How can a small helical protein grip a surface where oily side chains lie among charged arginines? It has to cover the nonpolar patches without leaving the charges short of partners. The target is a nitroreductase family deazaflavin-dependent oxidoreductase from Actinomycetes, and the binder is an 82-residue, three-helix minibinder. Every structure and outcome here comes from computation, not measurement.

Target sequence: MFDGTRARRSPSPMARTRWHPPERFFNAANRLVRPLLRSRLHPLVSGRLMLLTYEGAKSGRTFAIPVAYYRPAPGEVWAFGARTGWMSNFRNRRTVRLRLRGREVRAEATAVEDREEVARLLEELVQRKGPGAIRDPFVGFPRDRHPTHEEAVAAADRVRIARFHLSAKR

Starting binder: SREMARAFESALRSEFRELSREYLRELKEKAASGAPLTEEERELLEIFAGMTDEEFIEFLVEEAMEEFRSAIEAIVEALLEA

A model of the two together, with the target as the first chain:
Amino acid sequence: MFDGTRARRSPSPMARTRWHPPERFFNAANRLVRPLLRSRLHPLVSGRLMLLTYEGAKSGRTFAIPVAYYRPAPGEVWAFGARTGWMSNFRNRRTVRLRLRGREVRAEATAVEDREEVARLLEELVQRKGPGAIRDPFVGFPRDRHPTHEEAVAAADRVRIARFHLSAKR
Amino acid sequence: SREMARAFESALRSEFRELSREYLRELKEKAASGAPLTEEERELLEIFAGMTDEEFIEFLVEEAMEEFRSAIEAIVEALLEA
């Protein structure tokens, strides 16, 4: 008797990460970050992390998550994320709140999901800010030289970019 | 320092482990009650069926750690540079 029935289900690894941790997981992460922000190390942490507050696209619930951020240009902030998870909330343009270096600002958030555009944006950021500008391990760029185009394309298989355009005031 | 980075990661895993244990308890209770399950909950119960409680709890911990990977790496790098 042959057993060939097991793998008929959609074997997508991305589909198996459909579990979105409940809000209390996000709250626990935030509680651990707060002592760092109160310590002598806060300049290092607040210079690398922001708090992203948004309403879930389906649930309408408010979530607040710490994310690493980058500033490619004045008034613009980027965050890198996995191809699944919180990033999916920004397929359509949405207003969010960011807590950056102790200040609350509003921003318009949009996810960049096109692989070629992600690769181009990654290259642009390093071109503008120099080697070592991107520290995200899934991007995986060298710290001491510019990435090749092939490295940027490969990174675009692993990450997506959320772009945040900061409101002037209000 | 390496010590601070390890302490942060360990503390986060410990928090996530407790929350995952609570989540599994809630999932079991909902399944036993006969209440309608979401698609997500059904998929998780299928995964759980092949595991012990502790194996499933660690599975959830790793899924949660992956959700926050970018932030964790940034914090660890900051702590290492301190």

Each mutant is built on the best design so far and compared with it. Replaced residues belong to the binder, and the residues they contact belong to the target.

What does Y23R+E66R+R69Q do? Tyr23 hydrogen-bonds to Trp19 and touches Pro22, while Glu66 and Arg69 rest against Phe138. The prediction comes out about level, so the starting design stays. Arg66 and Gln69 keep Phe138 covered, and Gln69 adds Pro137, perhaps offsetting the repulsion between Arg23 and the target's Arg24.

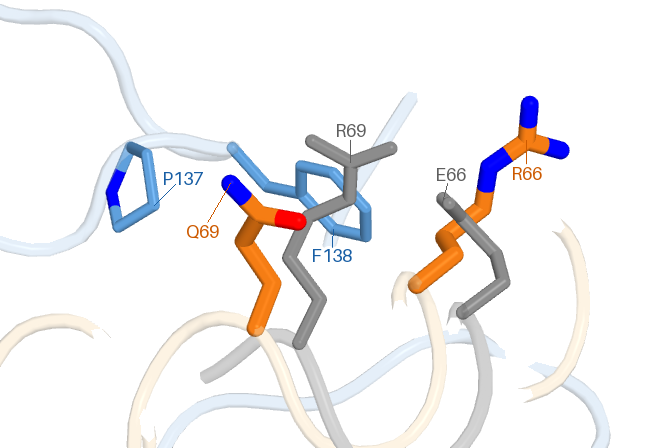
E66R and R69Q beside the target's Pro137 and Phe138, with old side chains gray, new ones orange and target residues blue. In every panel, a dashed line is a polar contact in that particular model; only those that persist from model to model count as bonds in the text.

How does F16N+E73F fare? Phe16 lies against Phe25, and Glu73 against Pro137. This mutant comes out ahead in the prediction and is carried forward. Asn16 still touches Phe25, while Phe73 spans Arg135 and Pro137. An aromatic face plausibly suits proline and the flat end of arginine, though either replacement could be responsible.

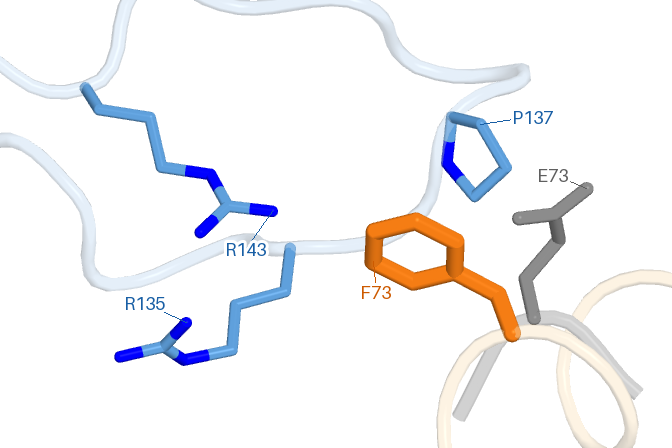
E73F with the target's Arg135, Pro137 and Arg143.

What about E43H+E67I+A78M? Glu43 grazes Thr17, and Ala78 meets Leu44 and Val45. Glu67 pairs with Arg18, hydrogen-bonds to the Trp86 backbone and touches Pro21, Phe26 and Gly85. The prediction puts this mutant behind. His43 rests on Thr17 and Met78 adds Arg48, but Ile67, though touching Pro21, Ile65 and Trp86, gives up the salt bridge and hydrogen bond, a likely cost.

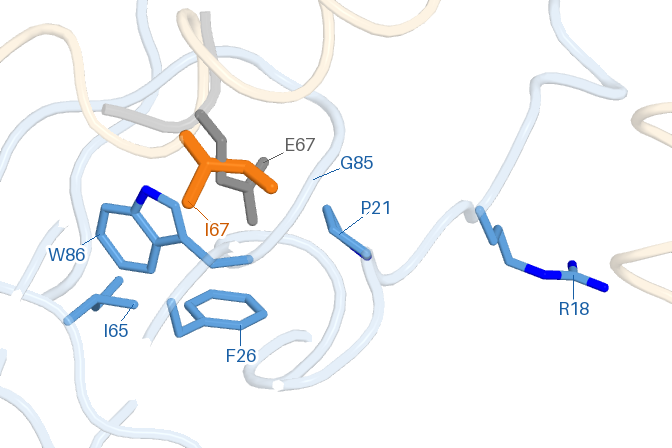
E67I with the target's Arg18, Pro21, Phe26, Ile65, Gly85 and Trp86.

Where does E15L+R69Q+F73L land? Glu15 forms a salt bridge with Arg31, Arg69 touches Phe138 and bonds to the Arg158 backbone, and Phe73 covers Arg135 and Pro137. It comes out behind. Leu15 finds Ala28 and Leu32, Gln69 keeps only Phe138, and Leu73 trades Arg135 for Asp136. The new nonpolar contacts may not repay the lost polar ones.

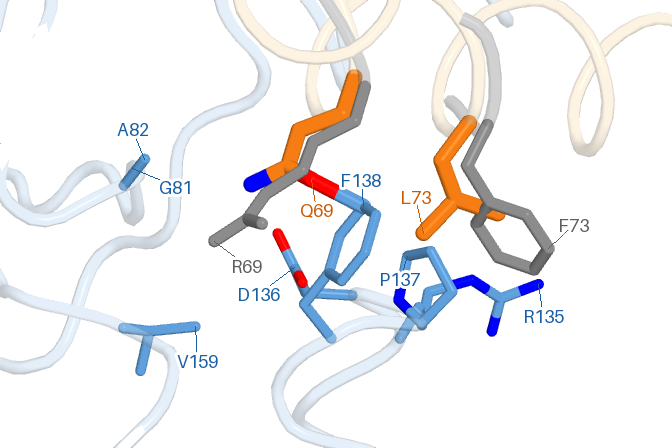
R69Q and F73L near the target's Arg135, Asp136, Pro137 and Phe138.

What follows from E43K+E63V+I75A? Glu43 skims Thr17, Glu63 pairs with Arg16 and Arg18 beside Trp19, and Ile75 meets Leu49. Again the mutant falls behind in the prediction. Lys43 has no lasting partner, Val63 touches Pro13 and Trp19, and Ala75 hardly reaches Leu49. Removing acids near the arginines probably hurts.

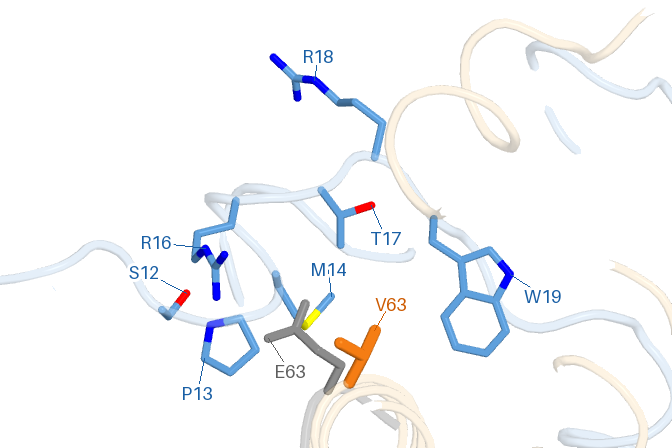
E63V with the target's Pro13, Arg16, Arg18 and Trp19.

How does N16W+E66Y+I75V compare? Asn16 touches Phe25, Glu66 now lies against Arg18, and Ile75 meets Leu49. It comes out ahead and becomes the best design so far. Trp16 both leans on Phe25 and hydrogen-bonds to its backbone, Tyr66 reaches Arg16 and Phe138, and Val75 brushes Val33, Leu36 and Leu49. The rings, offering broad surfaces with polar edges, are plausible contributors.

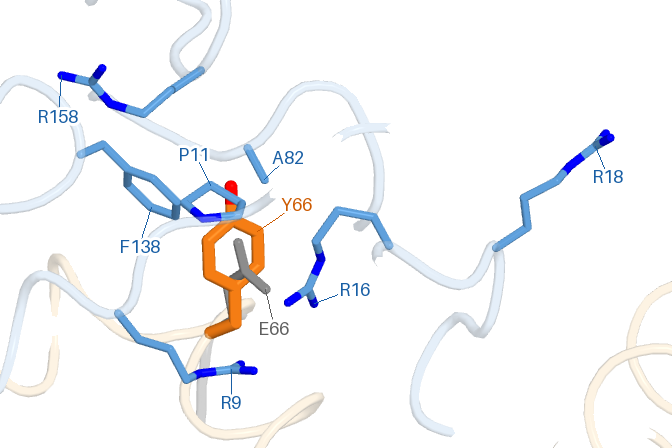
E66Y with the target's Arg16, Arg18, Ala82 and Phe138.

What happens with S70T+E77Y? Ser70 hydrogen-bonds to Asp136 beside Phe138, and Glu77 forms salt bridges with Arg48 and Arg135. The prediction places it far behind. Thr70 touches Phe80 but loses the Asp136 bond. Tyr77 contacts both arginines and hydrogen-bonds to Arg135, yet cannot balance their charge, so both replacements may cost something.

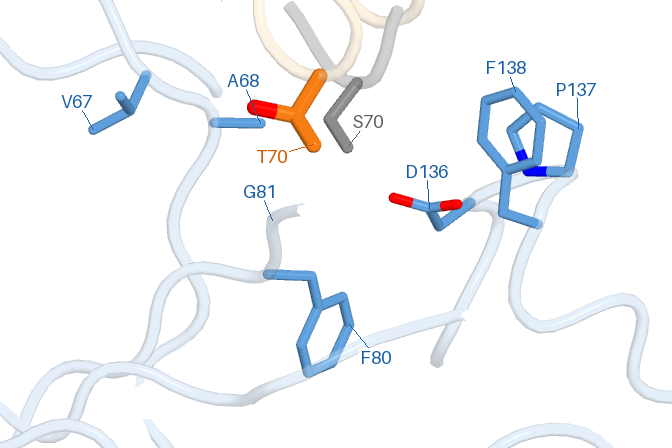
S70T with the target's Phe80, Asp136 and Phe138.

And R6N+Y23D+R69N? Arg6 has no regular partner, Tyr23 rests on Pro22, and Arg69 lies along Pro137 and Phe138, bonding to the Pro137 backbone. This mutant also comes out far behind. Asn6 stays unengaged and Asn69 keeps only Phe138. Asp23 pairs with Arg24, but the binder's Glu26 loses that same partner, suggesting an exchange with little gain.

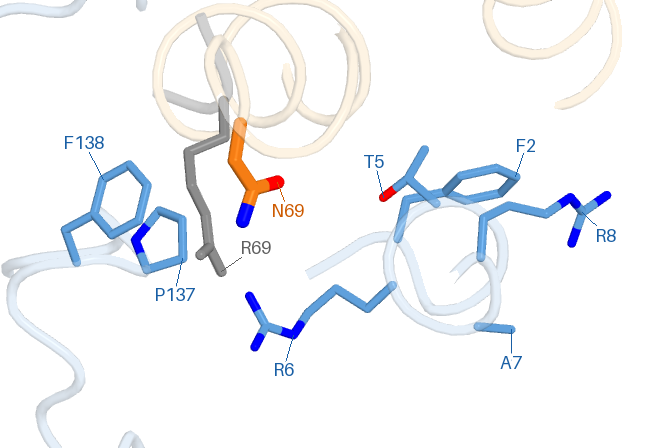
R69N with the target's Arg8, Pro137 and Phe138.

What does A5M+E9W+E40T bring? Ala5 and Glu9 make no persistent contact, while Glu40 touches Trp19 and hydrogen-bonds to the His20 backbone. The predicted result is far behind. Met5 and Trp9 find no partner, and Thr40 keeps Trp19 but loses the bond. That loss may matter, as may greasy side chains with no target surface to cover.

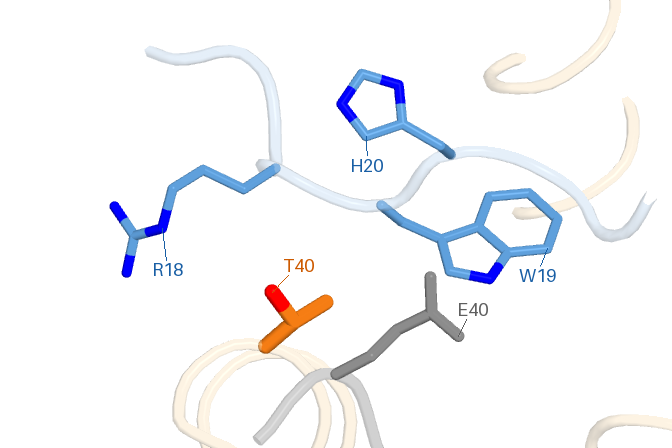
E40T with the target's Arg18, Trp19 and His20.

How does A11S+F73W+E81L turn out? Ala11 touches Leu32, Phe73 covers Arg135 and Pro137, and Glu81 pairs with Arg48. It trails far behind in the prediction. Ser11 keeps Leu32 and Trp73 adds Phe2 and Asp136, but Leu81 only grazes Arg48. The missing salt bridge is one candidate cause; another is that the binder's Arg69 loses Pro137.

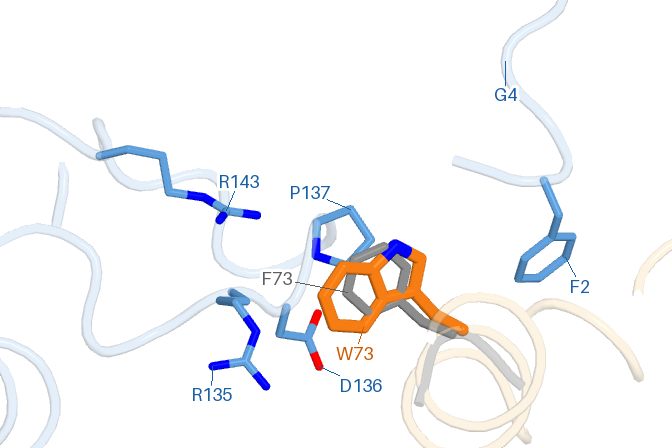
F73W with the target's Phe2, Arg135, Asp136 and Pro137.

What comes of F48Y+F68S+L80E? Phe48 and Leu80 do not regularly touch the target, and Phe68 lies against Phe26. The mutant comes out ahead, and all three replacements are kept. Tyr48 and Glu80 remain unengaged, and Ser68 scarcely reaches Phe26. Elsewhere, the binder's Glu67, Ala71 and Glu81 gain contact with Trp86, Val67 and Leu44, respectively. The helix may settle differently, but the contacts offer no clear explanation.

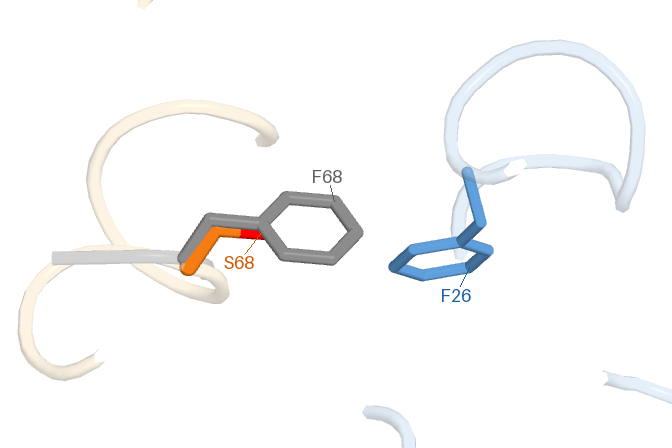
F68S with the target's Phe26.

What is the effect of Y23D+Y66Q+E67T? Tyr23 engages Trp19 and Pro22, and Tyr66 touches Arg16, Ala82 and Phe138. Glu67 sits by Pro21 and Gly85, hydrogen-bonding to His20 and the Trp86 backbone. The prediction leaves it far behind. Asp23 pairs with Arg24, Gln66 just brushes Met14 and Phe138, and Thr67 retains only Pro21. Lost ring contacts and hydrogen bonds probably outweigh the new salt bridge.

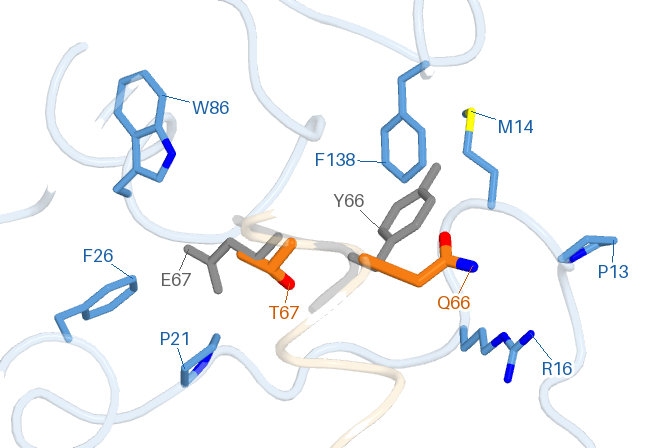
E67T and Y66Q with the target's Met14, Arg16, Pro21, Trp86 and Phe138.

How about W16F+E43D+Y66E? Trp16 touches Phe25 and bonds to its backbone, Glu43 now pairs with Arg18, and Tyr66 spans Arg16, Ala82 and Phe138. This one comes out far behind. Phe16 stays on Phe25 but has no hydrogen-bond donor in its ring, the shorter Asp43 loses Arg18, and Glu66 keeps only Phe138. Each loss could contribute.

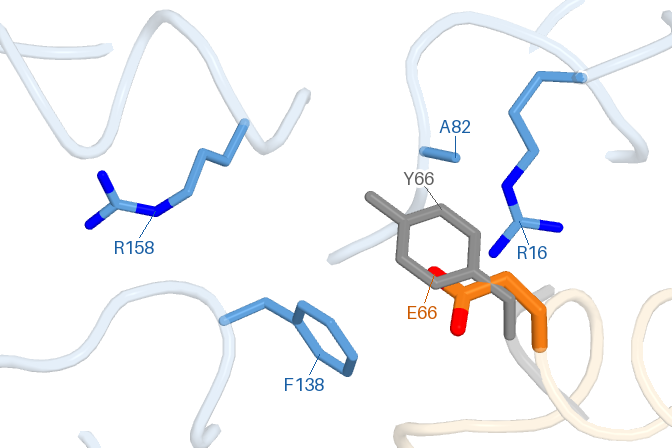
Y66E with the target's Arg16, Ala82, Phe138 and Arg158.

Where does E40W+E67A stand? Glu40 touches Trp19 and bonds to the His20 backbone, while Glu67 bonds to His20 and Trp86. It ends up behind in the prediction. Trp40 spreads over Thr17, Arg18 and Trp19, and Ala67 touches only Pro21. Extra surface apparently does not make up for the glutamates' hydrogen bonds.

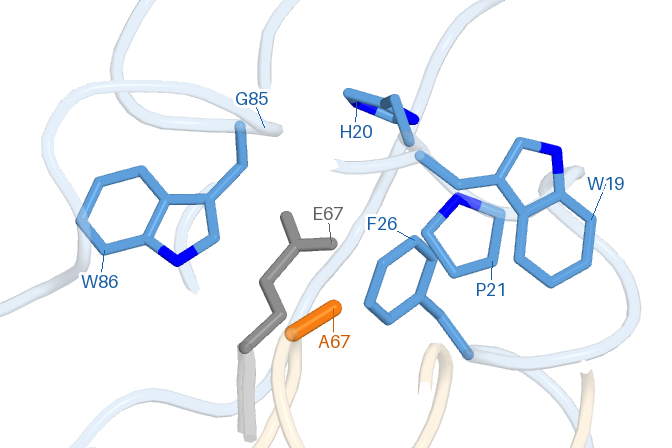
E67A with the target's His20, Pro21, Gly85 and Trp86.

What does W16F+Y66E+S68M give? Trp16 holds Phe25, Tyr66 contacts Arg16, Ala82 and Phe138, and Ser68 skims Phe26. The mutant comes out behind. Met68 reaches Phe25 and Phe26, but Phe16 lacks the backbone bond and Glu66 keeps only Arg16. Both mutants containing W16F+Y66E trail, which suggests that pair is costly without separating its members.

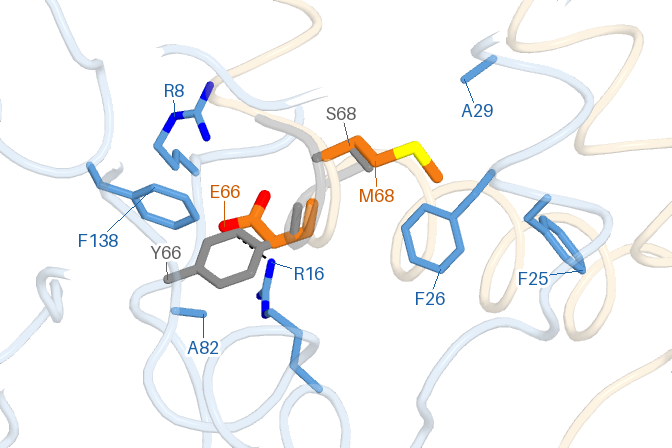
Y66E and S68M with the target's Arg16, Phe25, Phe26 and Phe138.

What happens with E67P+R69K? Glu67 bonds to His20 and Trp86, and Arg69 lies along Pro137 and Phe138. The prediction has it far behind. Pro67 touches Pro21 and Phe26, Lys69 keeps only Phe138, and the binder shifts on the target. Proline removes the hydrogen bonds and may also distort the third helix.

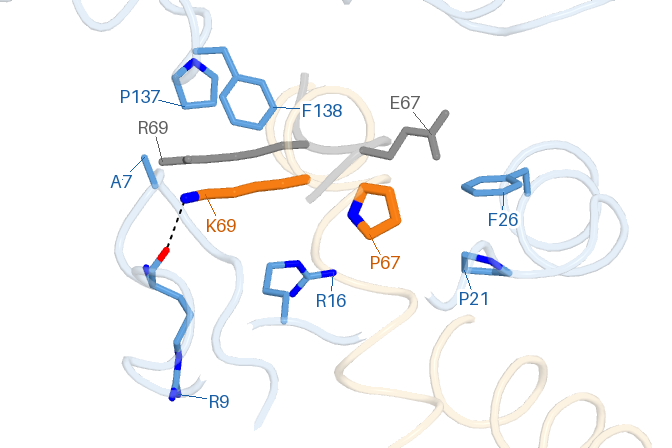
E67P and R69K with the target's Pro21, Phe26, Pro137 and Phe138.

How does E40K+E67M+S68V do? Glu40 bonds to the His20 backbone, Glu67 to His20 and Trp86, and Ser68 grazes Phe26. It comes out far behind. Lys40 bonds to the Thr17 backbone instead, Val68 meets Phe26, and Met67 touches His20, Pro21, Phe26 and Gly85 without hydrogen bonding. Nonpolar contact again seems a poor substitute for Glu67, and lysine adds positive charge to an arginine-rich region.

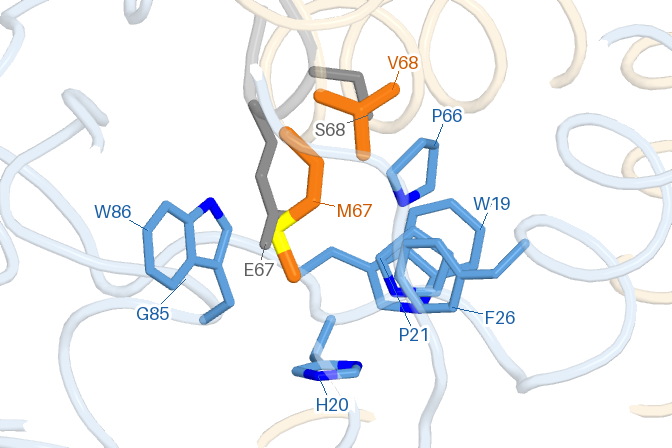
E67M and S68V with the target's His20, Pro21, Phe26 and Gly85.

What about A64F+A71V? Ala64 sits against Phe25, and Ala71 against the target's Val67. This mutant lands far behind in the prediction. Phe64 contacts Trp19, Pro21, Phe25 and Phe26, and Val71 moves to Pro66, while the binder's Glu67 loses Pro21 and Gly85. The added bulk may keep the helix from seating closely.

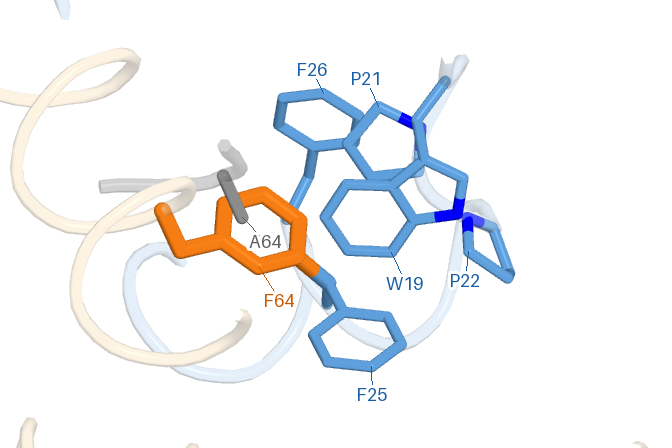
A64F with the target's Trp19, Pro21, Phe25 and Phe26.

The best design overall carries F16W+F48Y+E66Y+F68S+E73F+I75V+L80E relative to the start. It comes out far ahead of the starting design, with a confidently predicted interface.

Final binder: SREMARAFESALRSEWRELSREYLRELKEKAASGAPLTEEERELLEIYAGMTDEEFIEFLVEEAMYESRSAIFAVVEALEEA

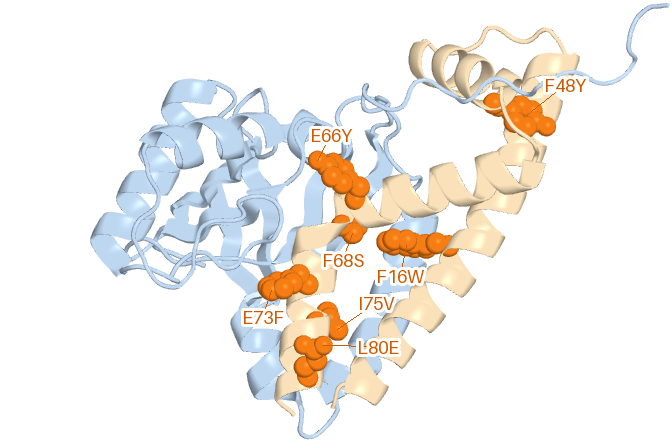
The final complex, with the target pale blue, the binder pale orange and side chains that differ from the start as orange spheres.

What, then, does this target want? Since replacements came in groups, individual roles are inferred. The predictions favor aromatic binder residues on its rings and arginines: Trp16 on Phe25, Tyr23 on Trp19 and Pro22, Tyr66 between Arg16 and Phe138, and Phe73 on Arg135 and Pro137. The binder's Phe8, Leu12 and Leu79 cover the oily helix bearing the target's Leu32 and Leu36.

They also favor glutamates at binder positions 15, 43, 63, 77 and 81, facing target arginines, and hydrogen bonds from Glu40 and Glu67 around His20 and from Ser70 to Asp136. Every mutant that replaces Glu67 falls behind. Small side chains at binder positions 64, 68 and 71 appear to suit the fit. The predictions disfavor extra bulk there, proline within the third helix, and trading salt bridges or hydrogen bonds for more nonpolar contact.